An aspartate, followed closely by a run of glycines, marked the loop at the center of this site on YjhB, an ADP-ribose pyrophosphatase of the NUDIX family. The binder was an antibody Fv. All structures and effects described here came from computational prediction, and binding was never measured.

Target: MSVRVTGVVIEDGHVLLLDQDTGGGRSWSLPGGKVEAGETLAGALVREMREETGAEVEVGRLLYVCDHVPAGVVHITFEARRVGGVLGDVAGTDTRPIRAVAFVALADLPGLGFGERFVELARAGFPGAGSYMGEKAAIGL

Starting antibody: VH: QVQLVQSGAEVKKPGSSVKVSCKASGGSFSNIGVSWVRQAPGQGLEWMGGIDNFFGTTNYAQKFQGRVTITADESSAYMELSSLRSEDTAVYYCATLIIDEKGEVKDYWGQGTLVTVSS VL: DIQMTQSPSTLSASVGDRVTITCRASQNIFNYLAWYQQKPGKAPNLLIYKASNLQTGVPSRFSGSGSGTEFTLTISSLQPDDLATYYCQQRLSQYTFGQGTKVEVK

Predicted starting complex, target first:
Amino acid sequence: MSVRVTGVVIEDGHVLLLDQDTGGGRSWSLPGGKVEAGETLAGALVREMREETGAEVEVGRLLYVCDHVPAGVVHITFEARRVGGVLGDVAGTDTRPIRAVAFVALADLPGLGFGERFVELARAGFPGAGSYMGEKAAIGL
Amino acid sequence: QVQLVQSGAEVKKPGSSVKVSCKASGGSFSNIGVSWVRQAPGQGLEWMGGIDNFFGTTNYAQKFQGRVTITADESSAYMELSSLRSEDTAVYYCATLIIDEKGEVKDYWGQGTLVTVSS
Amino acid sequence: DIQMTQSPSTLSASVGDRVTITCRASQNIFNYLAWYQQKPGKAPNLLIYKASNLQTGVPSRFSGSGSGTEFTLTISSLQPDDLATYYCQQRLSQYTFGQGTKVEVK
């Protein structure tokens, strides 16, 4: 099993998302990636946010730990806060070019393939932060 | 360079399931997504679904929702189609698309796996 | 799912002809459209990515245009090697294909 970290950055009811042609059929997602050898979870998230979005972030609280069994992944979601960087400034760091980096209104997420549950959790301030939540789909991701 | 090698042809009875594998050589599925595409005899290409280990997502075409399960590990991807019917007779492909840092695109397709569904 | 409609379904043309194939999306897909060529008994090959970006090694007689919901693949002067079936594919979400256009010799 591999570990994947993702970051939730919310500003004024909008969440930072990444649109990328991944080959798997879904384009919009939370920014993040696999934890590499020698990295902490927070270190990996800071690196992935810089590489994928151009944002410099501070990692906040752990939100949820989930399984994604079809891919053999432990999925770990953190809250993060933007402290610098230039969104979209991601020259040459990823094997899959990013088509867009944008803040998207929470209400628009279901139209991009996110479950309504994720919107509910976000609007409620991510209750039970720090919890294991079972399957990734259970939190609408 | 990546090469996708699929499991061999299968003959199946209606109502059964089939699982087709796709092995990557010269790369891994941990950093790429893979799609499954089928083509019935004399028909067009039909996207079935895909998996993306990079974002941890699995996606299915509405037509196959509930019958298809796509999984992957580091070196292989798998597509399982259940409740087979004669209309599922087709060549099944795995495919990926790799875009380098300069934006140059390269597609990779498996050789195809013929699945025949007959009584 | 986003529906992709190609026309025509079959096209008869002579070597040297200008060939035009169109593809319409049921919703805005921006420029996230790919074109593929498939010869009998073979897997498809990518020709064009992001509506107009020609794949390395594809002859310059192939071109793509369009954005939003309407897209065109053009072969400026048909060659014998171009006799194949052509598919558009939207790559915005759940990568649906058009039904294909078979190009035949007149």

Antibody residues are marked HC (heavy chain) or LC (light chain) and numbered sequentially along each chain. Unmarked residues belong to the target.

## HC F55H

HC F55H, in CDR-H2, scored above the starting design and became the running best. The phenylalanine had simply rested against Ser29. Histidine kept that contact, reached Thr22 and hydrogen-bonded to Gln20 and Ser29. A compact, polar ring probably suited these polar neighbors better.

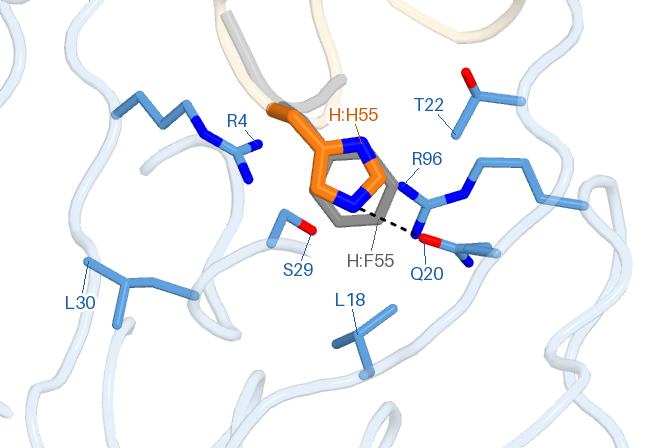
HC F55H is shown near Gln20, Thr22 and Ser29, with the old side chain gray, the new one orange and target residues blue. Here and below, any dashes link polar atoms that lie close in one sampled model; the description keeps to bonds found in a majority of the models.

## HC N59H with LC L92Y

Pairing HC N59H in CDR-H2 with LC L92Y in CDR-L3 left predicted affinity about the same. The histidine traded a hydrogen bond to the Gly24 backbone for one to the Arg26 backbone. The tyrosine also engaged Arg26, while backbone bonds to Ser27 and Arg99 disappeared. Gains and losses may have canceled.

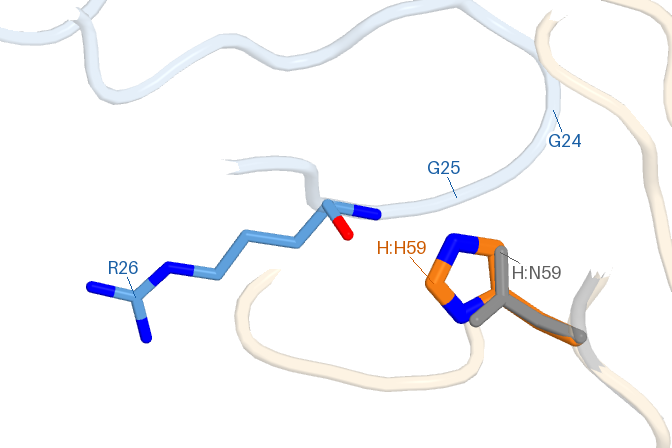
HC N59H is shown with Gly24, Gly25 and Arg26, the old binder overlaid on the new pose.

## HC V34I with LC S93N

The variant carrying HC V34I and LC S93N scored level with the running best. These positions, in CDR-H1 and CDR-L3, only grazed the glycine-rich loop before and after, so slightly larger side chains apparently had little to grip.

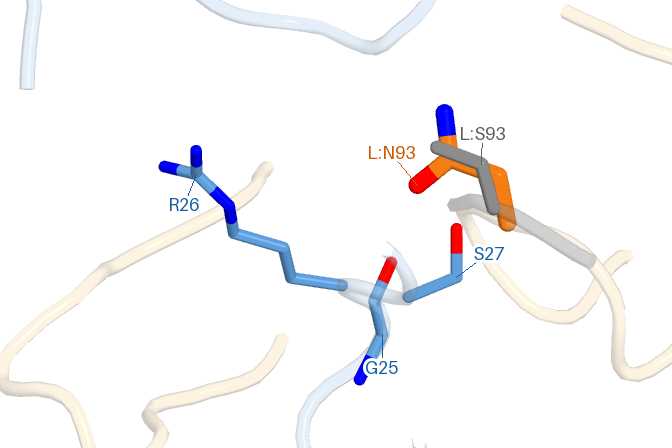
LC S93N is shown beside Gly25, Arg26 and Ser27.

## LC L92R

Predicted affinity held steady with LC L92R. Arginine made the same backbone hydrogen bonds to Ser27 and Arg99 as leucine, suggesting that the side chain mattered little. Nearby, LC Tyr32 lost its bond to Asp19, while LC Tyr95 gained one to the Gly25 backbone.

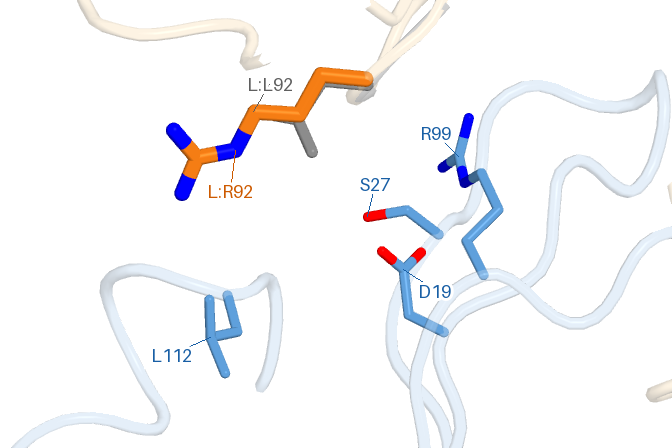
LC L92R is shown among Asp19, Ser27, Arg99 and Leu112.

## LC Y32F

LC Y32F, in CDR-L1, scored below the running best. The ring still lay against Arg99, but without a hydroxyl it could not hydrogen-bond to Asp19. That was the likely cost, although the previous variant had absorbed the loss of this bond while gaining another.

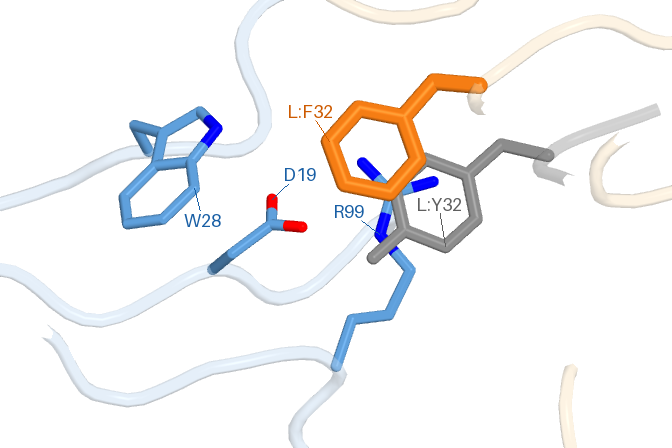
LC Y32F is shown with Asp19, Trp28 and Arg99.

## HC I32L

With HC I32L, the score was essentially unchanged. Both isomers merely brushed Thr22 from CDR-H1, so the branching of this side chain seemed unimportant.

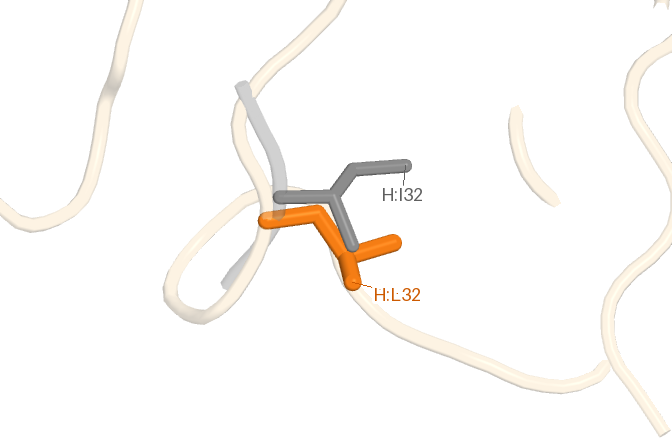
HC I32L is shown with no target residue close enough to be drawn.

## LC Y95L

LC Y95L, in CDR-L3, made no clear difference to predicted affinity. Leucine stayed against Gly25 but gave up the tyrosine's hydrogen bonds to Asp21 and the Gly23 backbone. New packing between LC Arg91 and Asp21 may have compensated, though the contacts did not fully explain the tolerance.

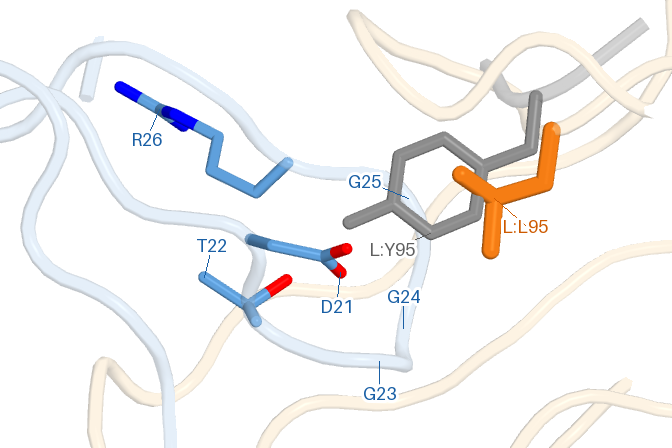
LC Y95L is shown along the loop from Asp21 to Arg26.

## LC R91L with LC L92Y

Together, LC R91L and LC L92Y scored far below the running best. The complex could not be placed reliably, so the new contacts were unknown. LC Arg91, in CDR-L3, had formed a salt bridge with Asp21, which leucine cannot do. Since LC L92Y had been tolerated in another pairing, the missing arginine was the likelier cause, but it was never tested alone.

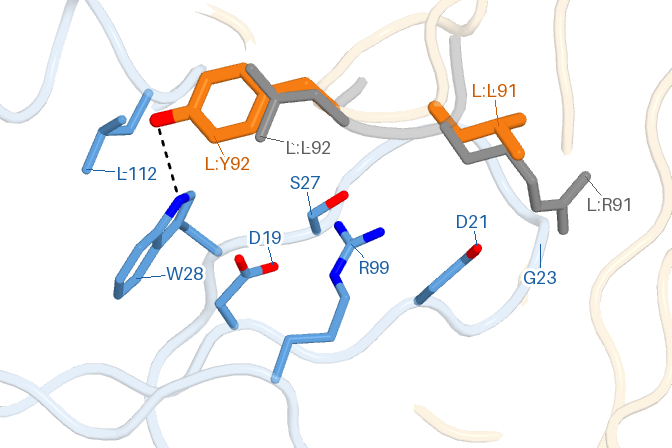
LC R91L and LC L92Y are shown near Asp19, Asp21, Ser27 and Arg99.

## HC N53L with HC L97W

Predicted affinity was higher with HC N53L and HC L97W, and both were carried forward. In CDR-H2, the new leucine preserved the asparagine's backbone bond to Arg4 and its contact with Ala71. In CDR-H3, tryptophan pressed against Asp21, which the old leucine had scarcely reached. The larger ring plausibly filled spare room, although neither replacement could be credited separately.

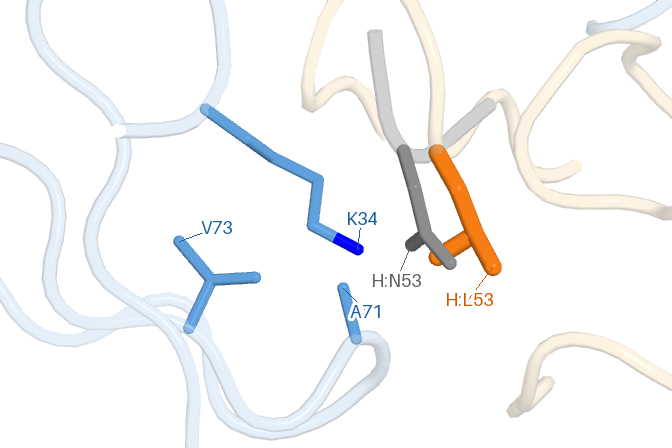
HC N53L is shown near Lys34, Ala71 and Val73.

## LC Q94P

LC Q94P scored far above the running best and took its place. Glutamine had made a backbone hydrogen bond with Gly25, whereas proline only skimmed the target. The gains lay elsewhere: LC Lys50 formed a salt bridge with Asp19, and backbone bonds were added from LC Arg91 to Ser27 and from HC Gly33 to Thr22. Proline restricts the backbone, so it may have held CDR-L3 in a favorable shape.

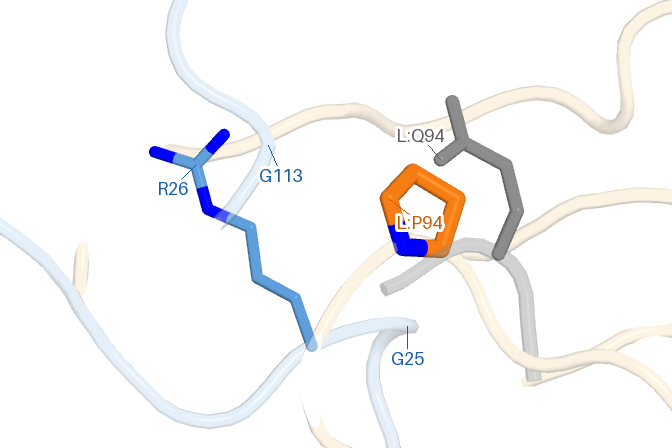
LC Q94P is shown beside Gly25, Arg26 and Gly113.

## HC A95Y with LC Y95Q

For HC A95Y combined with LC Y95Q, predicted affinity was far lower. The HC position, at the base of CDR-H3, remained marginal to Gly23. LC Tyr95 had by now been lying along the loop, hydrogen-bonding to Asp21 and the backbone of Gly23 through Gly25, and glutamine retained only contact with Gly25. That loss probably hurt, though the bulky HC tyrosine could also have contributed.

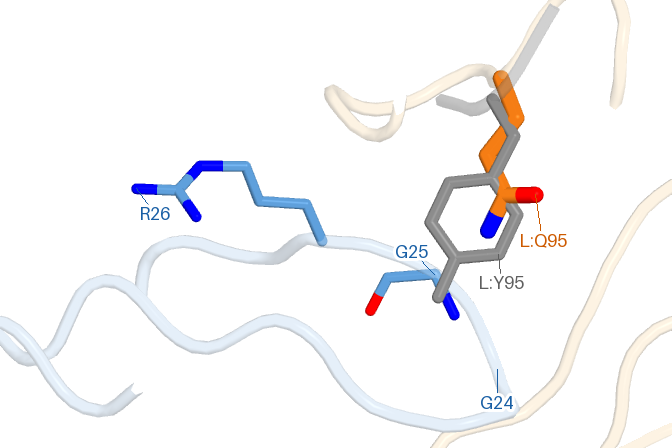
LC Y95Q is shown with Gly24, Gly25 and Arg26, the old binder overlaid on the new pose.

## HC I32F with HC N59D

The score hardly moved with HC I32F and HC N59D. The phenylalanine stayed peripheral, near Thr22 and Arg96. The aspartate formed a salt bridge with Arg26 but gave up the asparagine's bond to Gly24 and its packing along the loop, apparently an even exchange.

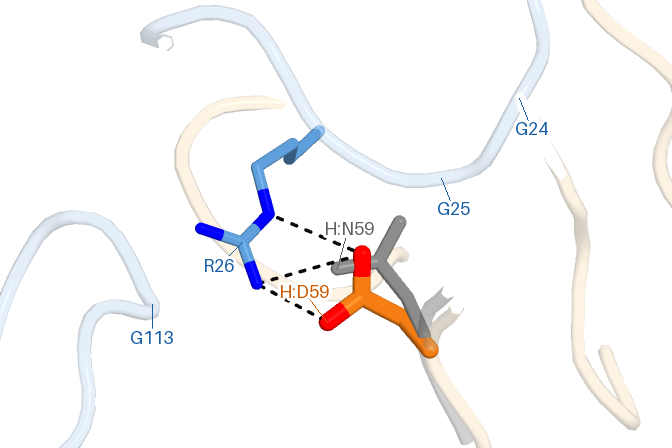
HC N59D is shown with Gly24, Gly25, Arg26 and Gly113.

## LC Y95M

On its own, LC Y95M scored far below the running best. Methionine touched only Gly25, losing the tyrosine's hydrogen-bond network, and HC bonds to Gln20, Thr22 and Gly24 vanished too. Leucine had been tolerated here earlier, when the tyrosine's contacts were less extensive. The position may have grown more important as the interface changed, but leucine was not retested.

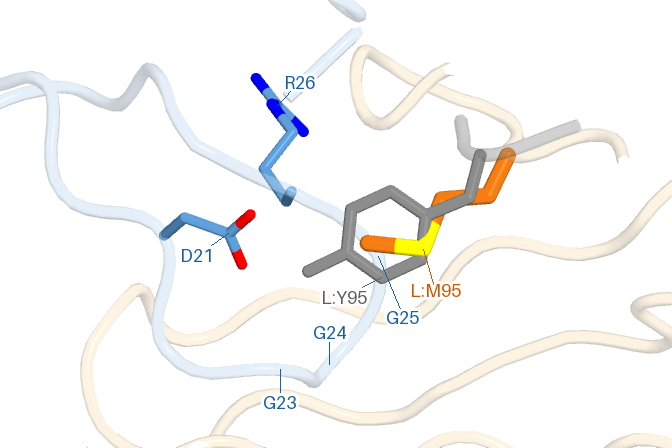
LC Y95M is shown with Asp21, Gly23, Gly24, Gly25 and Arg26.

## HC D100E

HC D100E, in CDR-H3, scored on a par with the running best. Either acid made only glancing contact with Pro97, and the extra methylene found no new partner.

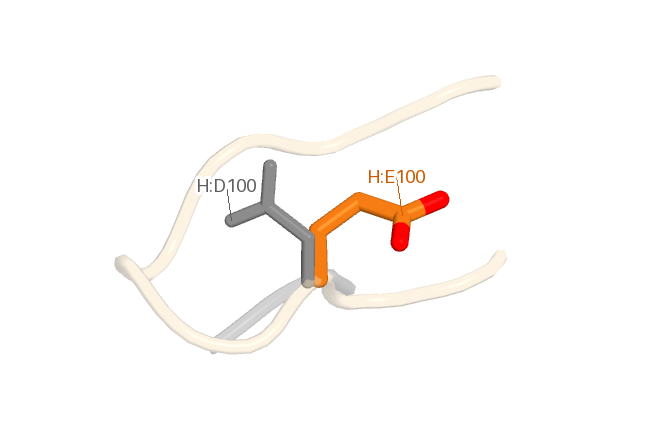
HC D100E is shown with no target residue near enough to appear.

## HC H55Y

Predicted affinity was far lower with HC H55Y. Tyrosine still hydrogen-bonded to Gln20 and added contact with Leu18 and Thr22, but the backbone bond to Arg4 was lost, as was a bond from HC Gly33 to Thr22. Since histidine had also scored above phenylalanine, larger rings may have fitted poorly here, even when they could hydrogen-bond.

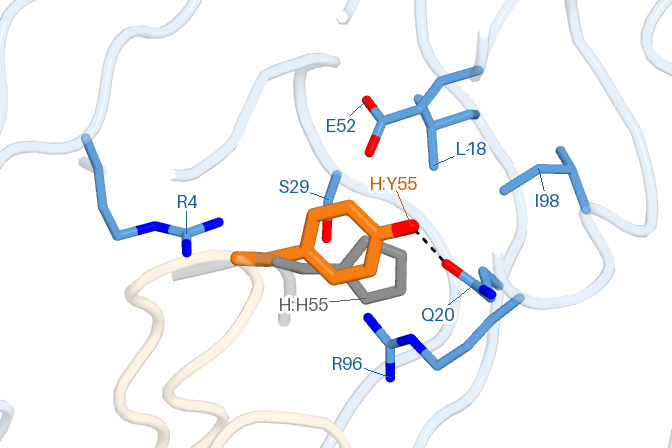
HC H55Y is shown among Arg4, Leu18, Gln20 and Ser29.

## HC W97R

HC W97R scored below the running best. Arginine gained a salt bridge with Asp21 but lost the tryptophan's packing against Asp21 and Thr22 and its bond to the Asp21 backbone. A broad ring seemed more useful here than another positive charge, perhaps because LC Arg91 already paired with that acid.

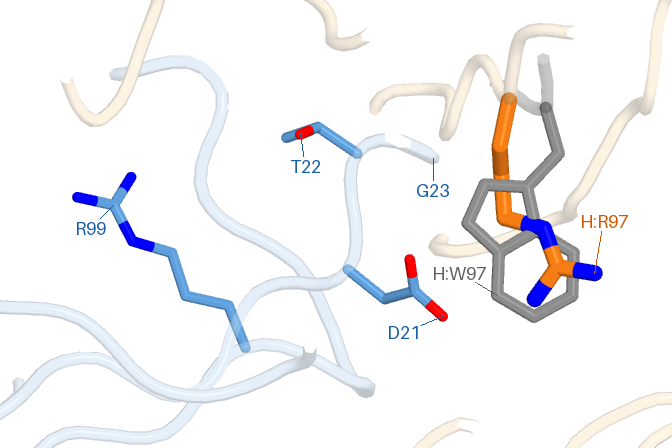
HC W97R is shown with Asp21, Thr22, Gly23 and Arg99.

## What the predictions favored

The best design overall carried HC N53L, HC F55H, HC L97W and LC Q94P. It scored far above the start, with a confidently predicted interface.

Final antibody: VH: QVQLVQSGAEVKKPGSSVKVSCKASGGSFSNIGVSWVRQAPGQGLEWMGGIDLFHGTTNYAQKFQGRVTITADESSAYMELSSLRSEDTAVYYCATWIIDEKGEVKDYWGQGTLVTVSS VL: DIQMTQSPSTLSASVGDRVTITCRASQNIFNYLAWYQQKPGKAPNLLIYKASNLQTGVPSRFSGSGSGTEFTLTISSLQPDDLATYYCQQRLSPYTFGQGTKVEVK

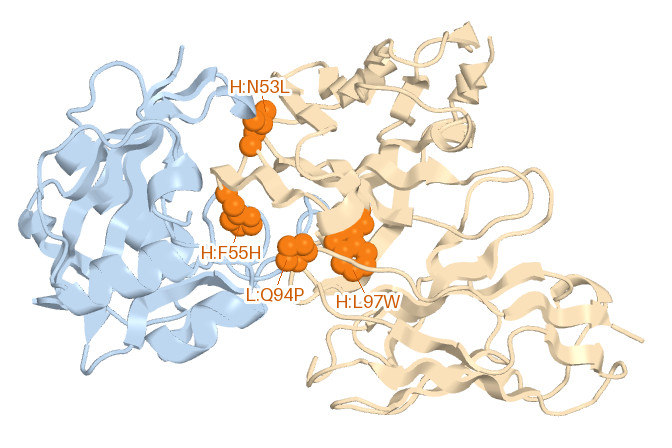
The final complex is shown with the target pale blue, the binder pale orange and side chains that differ from the start as orange spheres.

The predictions favored a binder that enclosed the loop from Asp19 to Ser27. Around Asp21, that meant a positive charge at LC 91, tryptophan at HC 97 and tyrosine at LC 95, whose ring also followed the exposed glycine backbone. Asp19 was met by the LC Tyr32 hydroxyl and LC Lys50. A small polar ring at HC 55 suited Gln20 and Ser29, and proline at LC 94 appeared to help through loop shape.

The models argued against larger rings at HC 55, removing the LC 32 hydroxyl, flexible substitutes for LC Tyr95 in the later interface and, less certainly, losing the LC 91 charge. Peripheral replacements changed little, and a new salt bridge brought no predicted gain when it displaced close packing and hydrogen bonds.